# Mutating a nanobody against a Paenibacillus OmpR/PhoB-type domain

The surface this nanobody covers combines a short strand, neighboring loops and a helical face, with hydrophobic side chains lying among acidic and other polar ones. It belongs to the target, an OmpR/PhoB-type domain-containing protein from Paenibacillus. All complexes here are modeled, and all binding outcomes are predicted rather than measured.

Target sequence: MKINFNSIRILEEVIVGKNLSFHFAGHYIVRNGEVNLLTLTENKLLVFFITNIGKRISIKEIIKYMEKHSLYCSEQNLYVYISRLRKKLENDPKNPEFLINMRPGYIFLLENSNEHTT

Starting nanobody: QVQLVESGGGLVQAGGSLRLSCAASGFTDFVWRMEWYRQAPGKEREGVAAIQGGGHGTRYADSVKGRFTISRDNAKNTVYLQMNSLKPEDTAVYYCNVKTISPDGTVTNYWGQGTQVTVSA

A model of the two together, with the target as the first chain:
């Protein structure tokens, strides 16, 4: 594609929070200026979460989604994928702000969704 | 059904201001970016301003920096372009563009029909 907009470059990205972006076409996260590459599996999973922002996604739904895309996923290896994503997304993976447990699954939130409320 | 409706265009004298609106409806996929483009007669369509779906990131063409401001009202699903200190070279049809991504990873672009902005000397 030619640069038809000589002053604006388009990045296929989602801004998750301050200094945190997910580049879904490029398969990477930028956090505080540092590039963290995603595997195909990690990228697919994060797209699924992003497109369901604010909605709980059950473990069963995640497994179905991954199988639909010919990616092997069990409850055990889903735990590994979530852990790996948190290491790339979260300031503290042990206390996640974006990819949060919500039984029987997970919910993905943008930074503004986690703002302090009264 | 996905719809984008631009409004707020018109005729204004140089130095004046206009506020464009783009009302988006019927979107079920995640909107990750909203943009304003413009096309003057005999010229290529060019990007003017962009805002990310979460509202954090904005970008501007060099020719409009400091004069134009893009903003978004998530409750109304509407993007705005505040245009101040308008110049005759800002005369163009202004288009809204909305970019979505589906759970399957499909990226889609949606375009409005455009609104005319004419800046007289």
């Amino acid at each position: 594609m030619k640069i038809n907009f000589n002053s604006i470059r388009i990045l296929e990205e989602v801004i998750v929070g301050k200094n945190l972006s997910f580049h879904f076409a490029g398969h990477y996260i930028v956090r505080n200026g540092e590039v963290n590459l995603l595997t195909l599996t990690e990228n697919k999973l994060l797209v699924f979460f992003i497109t369901n922002i604010g909605k709980r996604i059950s473990i069963k739904e995640i497994i179905k989604y991954m199988e639909k895309h010919s990616l092997y996923c069990s409850e055990q290896n889903l735990y590994v994928y979530i852990s790996r994503l948190r290491k790339k997304l979260e300031n503290d993976p042990k206390n996640p702000e974006f990819l949060i447990n919500m039984r029987p699954g997970y919910i993905f939130l943008l930074e503004n969704s986690n703002e302090h409320t009264t | 059904q996905v719809q984008l409706v631009e409004s707020g265009g018109g005729l204004v004298q140089a130095g004046g201001s206009l506020r464009l609106s783009c009302a988006a409806s019927g979107f079920t996929d995640f909107v990750w970016r909203m943009e304003w483009y413009r096309q003057a007669p005999g010229k290529e369509r060019e990007g003017v301003a962009a805002i990310q779906g979460g509202g954090h990131g904005t970008r501007y063409a060099d020719s409009v920096k400091g004069r134009f401001t893009i903003s978004r009202d998530n409750a109304k699903n509407t993007v705005y372009l505040q245009m101040n200190s308008l110049k005759p070279e800002d005369t163009a049809v202004y288009y809204c563009n909305v970019k979505t991504i589906s759970p399957d990873g499909t990226v889609t672009n949606y375009w409005g029909q455009g609104t005319q902005v004419t800046v007289s000397a």

At the start, the binder's CDR1 rests F30 against target V14, I50, T51 and I53, and W32 against target I10, E12 and F24. CDR2 meets the strand at target E13 and I15, while CDR3 reaches the helices. Each step mutates the working design, meaning the best design so far.

1. V107I lengthens a CDR3 valine that lies against target F24. The predicted result is parity in affinity, so valine stays. Isoleucine keeps that contact and reaches target E12, and binder E35 meets target F5, but these additions appear to bring little.

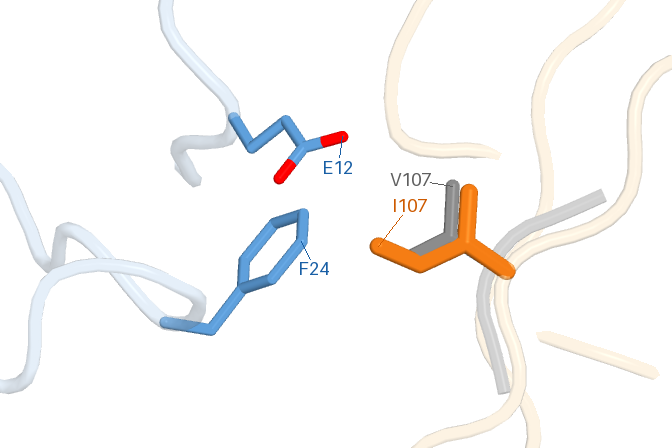
V107I beside target E12 and F24, with the old side chain gray, the new one orange and target residues blue. Each close-up shows one of several predicted models, with close polar atoms joined by dashes; the text goes by what most predictions agree on, which may be fewer bonds.

2. D104E extends a CDR3 aspartate that grazes target K44 and H69. Introducing it increases predicted affinity, and it enters the working design. Glutamate still only grazes those residues, while the backbone of binder G47 gains a hydrogen bond to target N6. A longer acidic side chain may better approach the target's nearby lysines, though its contacts do not establish this.

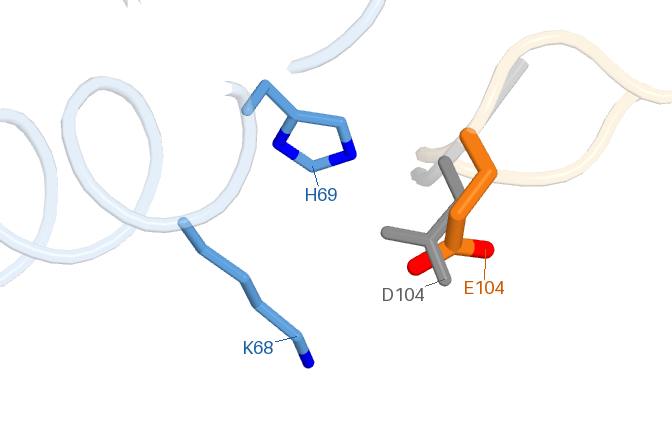
D104E with target K68 and H69.

3. I101L alters a CDR3 residue seated against target F24 and V47. With this mutation, modeled affinity rises, and leucine is carried forward. It keeps target F24 and trades V47 for T51. Since the two side chains are the same size, the likely benefit is a shape better suited to this largely nonpolar patch.

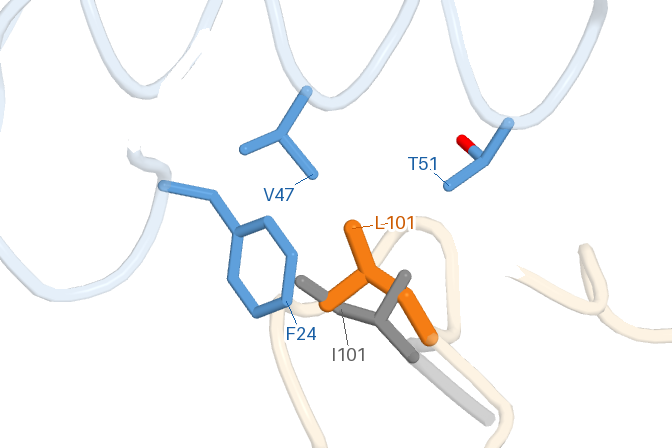
I101L with target F24, V47 and T51.

4. P103E replaces a CDR3 proline that rests on target T51 and hydrogen-bonds through its backbone to target Y65. In the model it seems to hurt binding, so proline stays. Glutamate keeps the backbone bond, contacts target F48 and bonds to target N52, and the backbone of binder E104 bonds to target K44. Losing proline's rigidity, or the bond from binder G47 to target N6, may outweigh these gains in this setting.

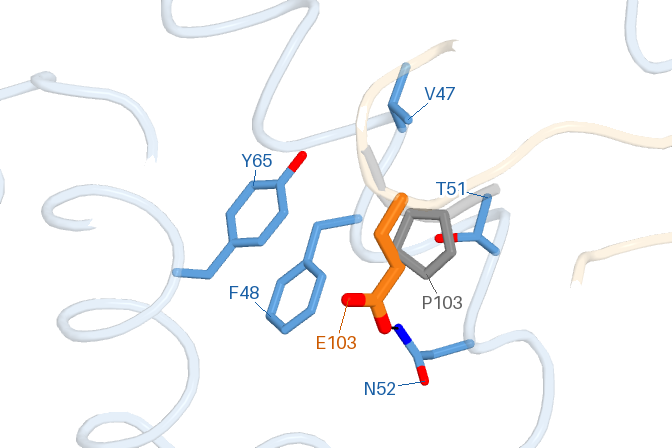
P103E with target V47, F48, T51, N52 and Y65.

5. G47D, Q52N and G54L come together. Framework G47 bonds to target N6; in CDR2, Q52 bonds to target E13 and leans on I15, while G54 brushes target L110. Versus the working design, the variant is predicted to be the weaker binder and is dropped. The binder shifts: D47 meets target S7 instead, N52 bonds to the target E13 backbone, and L54 settles on target L110. Contacts from binder W32 to target I10 and binder A50 to target F5 disappear, but no single mutation can be blamed.

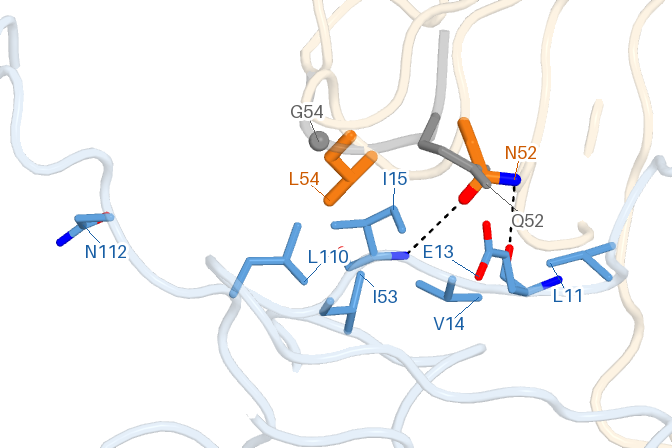
Q52N and G54L with target L11, E13, V14, I15, I53, L110 and N112.

6. E46I and G47F change framework residues that respectively graze and bond to target N6, and G55L changes a CDR2 glycine with no stable contact. Of the two designs, the better predicted binder is the working design. In the shifted variant, L55 reaches target E111 and S113, but I46 and F47 find no lasting partner and binder A50 leaves target F5. The new contacts apparently fail to repay those losses.

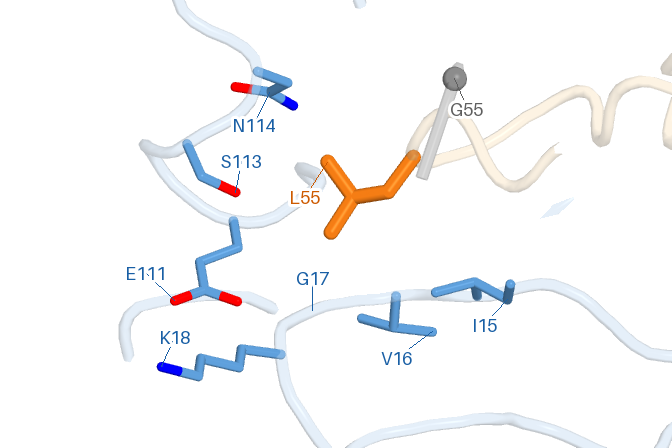
G55L with target I15, V16, G17, K18, E111, S113 and N114.

7. F30N, G47F and V48G alter the CDR1 ring lying on target V14, I50, T51 and I53, the framework glycine bonded to target N6, and a framework valine skimming target F5. The result is a large predicted loss of affinity, and none is kept. The binder cannot be placed reliably, so its new contacts are unknown. Removing an aromatic ring from a hydrophobic patch is plausibly costly, although either framework mutation could contribute.

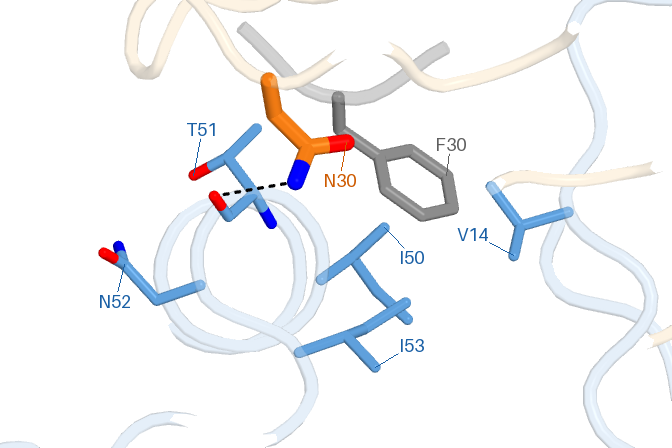
F30N with target V14, I50, T51, N52 and I53.

8. G47E alone replaces the framework glycine bonded to target N6. Introducing it decreases computed affinity, so glycine stays. Glutamate makes no stable contact, the binder moves, and its A50 separates from target F5. A side chain here probably keeps the backbone from approaching this target loop.

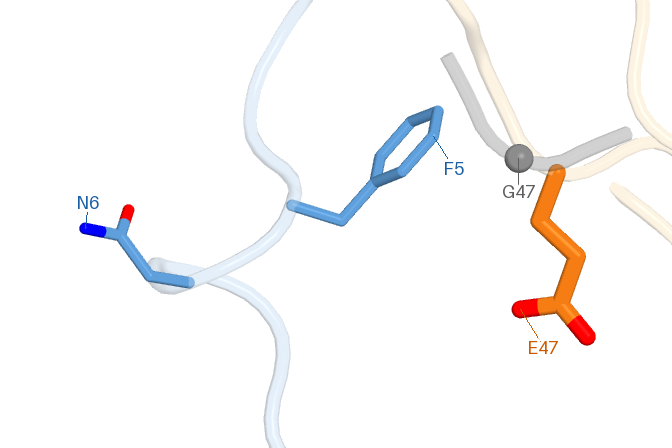
G47E with target F5 and N6.

9. G53A adds a methyl group to a CDR2 position with no lasting target contact. Predicted affinity holds steady, and the working design is unchanged. Alanine brushes target I15 and L110, binder G54 and H56 engage target S113, and H56 also bonds to the target E111 backbone. Binder A50 loses target F5, so gains and losses may cancel.

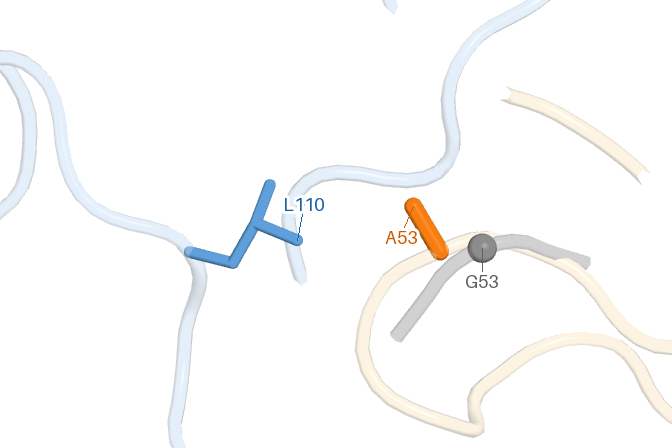
G53A with target L110.

10. G54Y puts a ring on the CDR2 glycine that grazes target L110. It seems binding-neutral in the prediction and is not kept. Tyrosine lies against target I53, while binder H56 again engages target E111 and S113. There appears to be room for bulk here, but little reward.

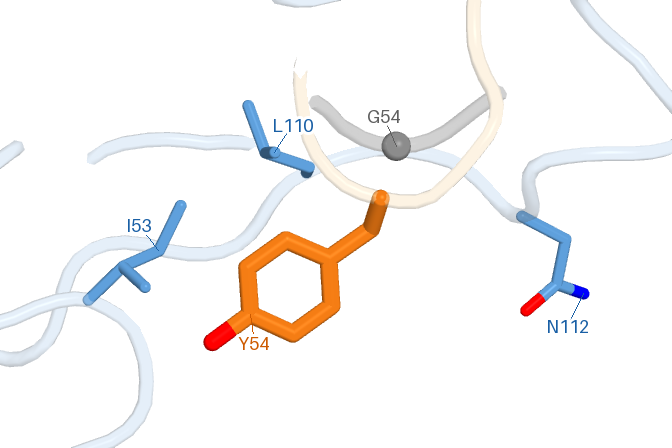
G54Y with target I53, L110 and N112.

11. G55N in CDR2 joins S102I and P103E in CDR3. G55 has no stable partner, S102 skims target V47 and T51, and P103 contacts target T51 and Y65. Against the working design, this variant is expected to bind far more weakly and is discarded. N55 and I102 add no contacts, while E103 lies on target F48 and Y65. The binder shifts, bringing its W32 to target E13 and its R45 to target M1. Binder W32 and R33 lose target I10 and binder G47 loses target N6, which may explain the decline.

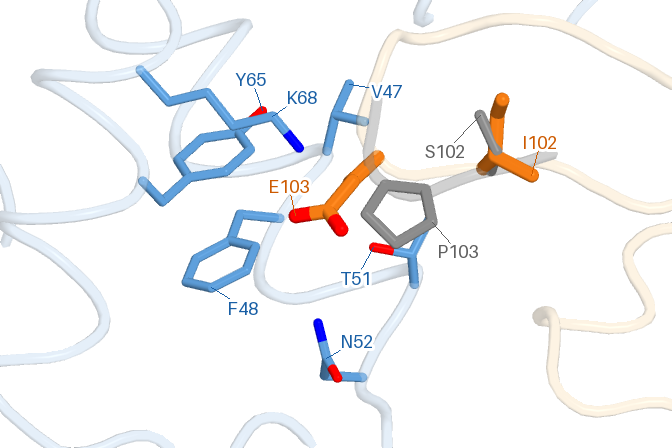
P103E and S102I with target V47, F48, T51, N52, Y65 and K68.

12. I51Q and G53A change CDR2 residues without lasting contacts, and P103E replaces the CDR3 proline at target T51 and Y65. Of the two designs, the better predicted binder is the variant, which becomes the working design. Q51 has no stable contact, A53 grazes target L110, and E103 meets target F48 and bonds to N52 and Y65. Binder W32 trades target I10 for I3 and E13, bonding to the latter's backbone. Alone, P103E is unfavorable and G53A neutral, so the benefit seems to depend on context. I51Q may reshape the binder, but it is never tried separately.

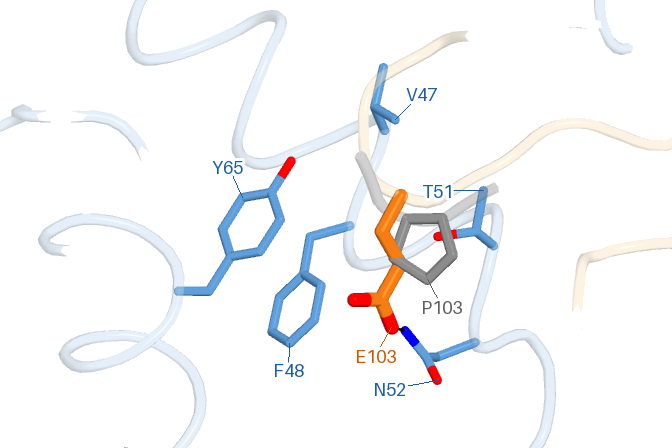
P103E with target V47, F48, T51, N52 and Y65.

13. A53L enlarges the CDR2 alanine that grazes target L110. Predicted affinity suffers a large loss, so alanine stays. Leucine presses on target L110, and binder Y37 and H56 gain target F5 and G17, respectively. However, binder W32 loses target I3, E12 and its bond to E13, suggesting that bulk here dislodges more valuable CDR1 contacts.

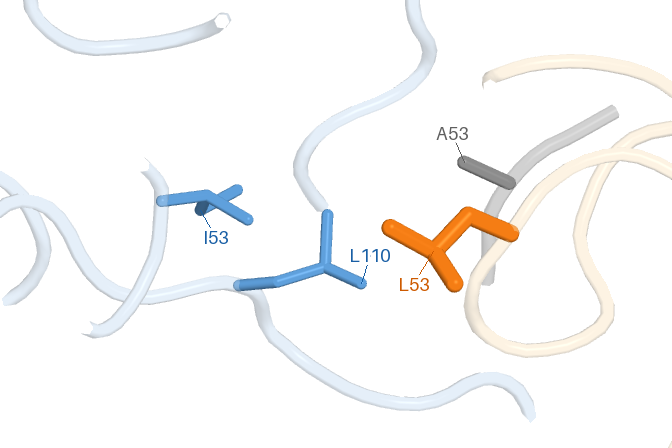
A53L with target I53 and L110.

14. A50M, G55S and N109L are combined. In CDR2, A50 rests on target F5 and the G55 backbone now bonds to target S113; in CDR3, N109 brushes target M1. Introducing them sharply decreases modeled affinity, and all are dropped. None of the new residues holds a contact, and the displaced binder also loses the links from its W32, R33 and G47 to target I3, I10 and N6, respectively. Crowding at binder position 50 or 55 is a possible cause, though neither is isolated.

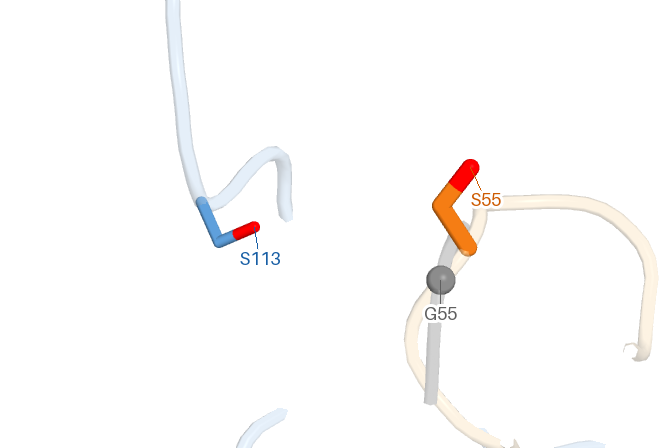
G55S with target S113.

15. G47S gives a small polar side chain to the framework glycine bonded to target N6. Predicted affinity falls, and glycine is retained. Serine has no stable partner, and the binder shifts, returning its W32 from target I3 and E13 to I10. As serine and glutamate are both unfavorable, the position probably needs glycine's compactness or backbone freedom.

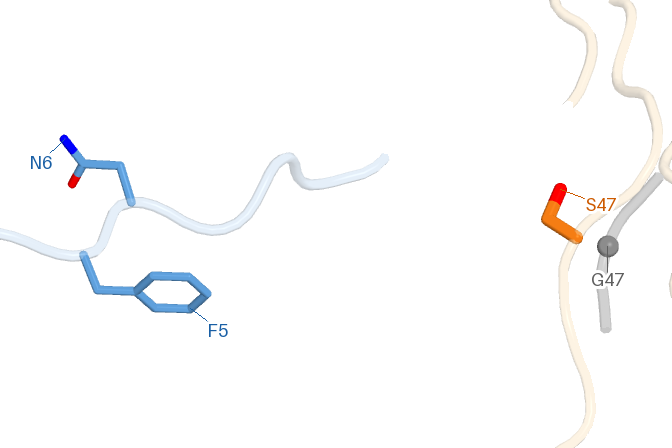
G47S with target F5 and N6.

16. G47E, L101I and E103W alter the framework link to target N6, the CDR3 leucine on target F24 and T51, and the CDR3 glutamate at target F48, N52 and Y65. Versus the working design, the variant is computed to be a much weaker binder and is set aside. No dependable binding arrangement emerges, so contacts cannot explain the result. Earlier steps count against both E47 and I101, leaving tryptophan's share unknown.

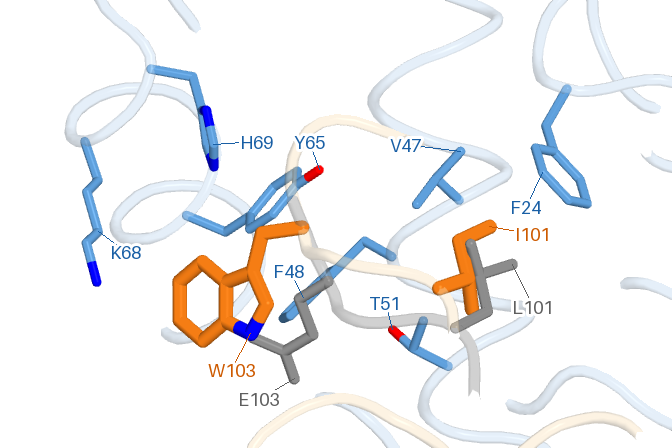
E103W and L101I with target F24, V47, F48, T51, Y65, K68 and H69.

17. N109S shortens the CDR3 asparagine that brushes target M1. Neither design is predicted to bind better, so asparagine stays. Serine makes no lasting contact, suggesting that this light touch contributes little.

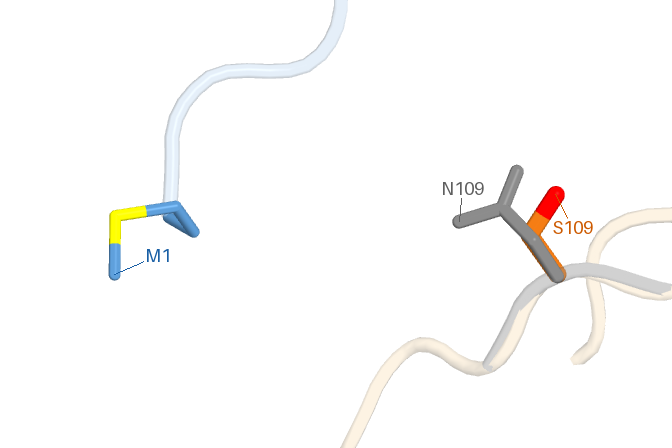
N109S with target M1.

The best design overall comes from step 12 and carries I51Q, G53A, I101L, P103E and D104E. It is predicted to bind far better than the starting nanobody, and its interface is modeled with confidence.

Final nanobody: QVQLVESGGGLVQAGGSLRLSCAASGFTDFVWRMEWYRQAPGKEREGVAAQQAGGHGTRYADSVKGRFTISRDNAKNTVYLQMNSLKPEDTAVYYCNVKTLSEEGTVTNYWGQGTQVTVSA

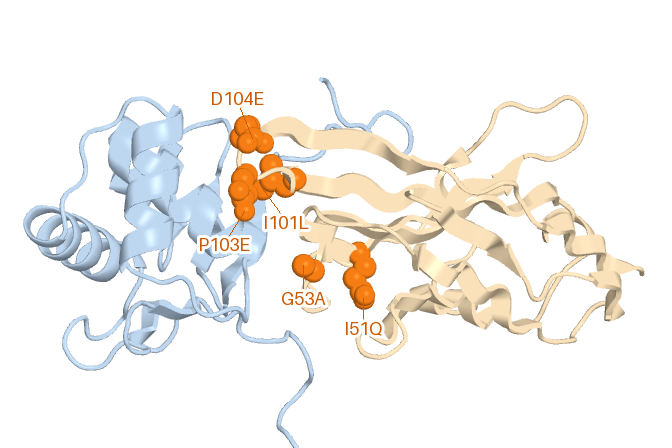
The final complex, with the target pale blue, the binder pale orange and side chains that differ from the start as orange spheres.

Against this target, the predictions favor a hydrophobic center edged with polar contacts. The best design keeps aromatic binder F30 on target V14, I50, T51 and I53, and aromatic binder W32 among target I3, E12, E13 and F24, while binder Q52 hydrogen-bonds to the target strand's backbone. In CDR3, leucine is favored at 101, against target F24 and T51, and glutamate at 104, which ends up in a salt bridge with target K68. Glutamate at binder 103, bonded to target N52, is favored only alongside Q51 and A53.

The predictions also favor small binder residues where the proteins approach closely: glycine at 47 beside target N6, alanine rather than leucine at 53 and, less certainly, A50 and G55. They argue against adding bulk that wins a local contact while moving the binder off the target's N-terminal loop or disturbing binder W32.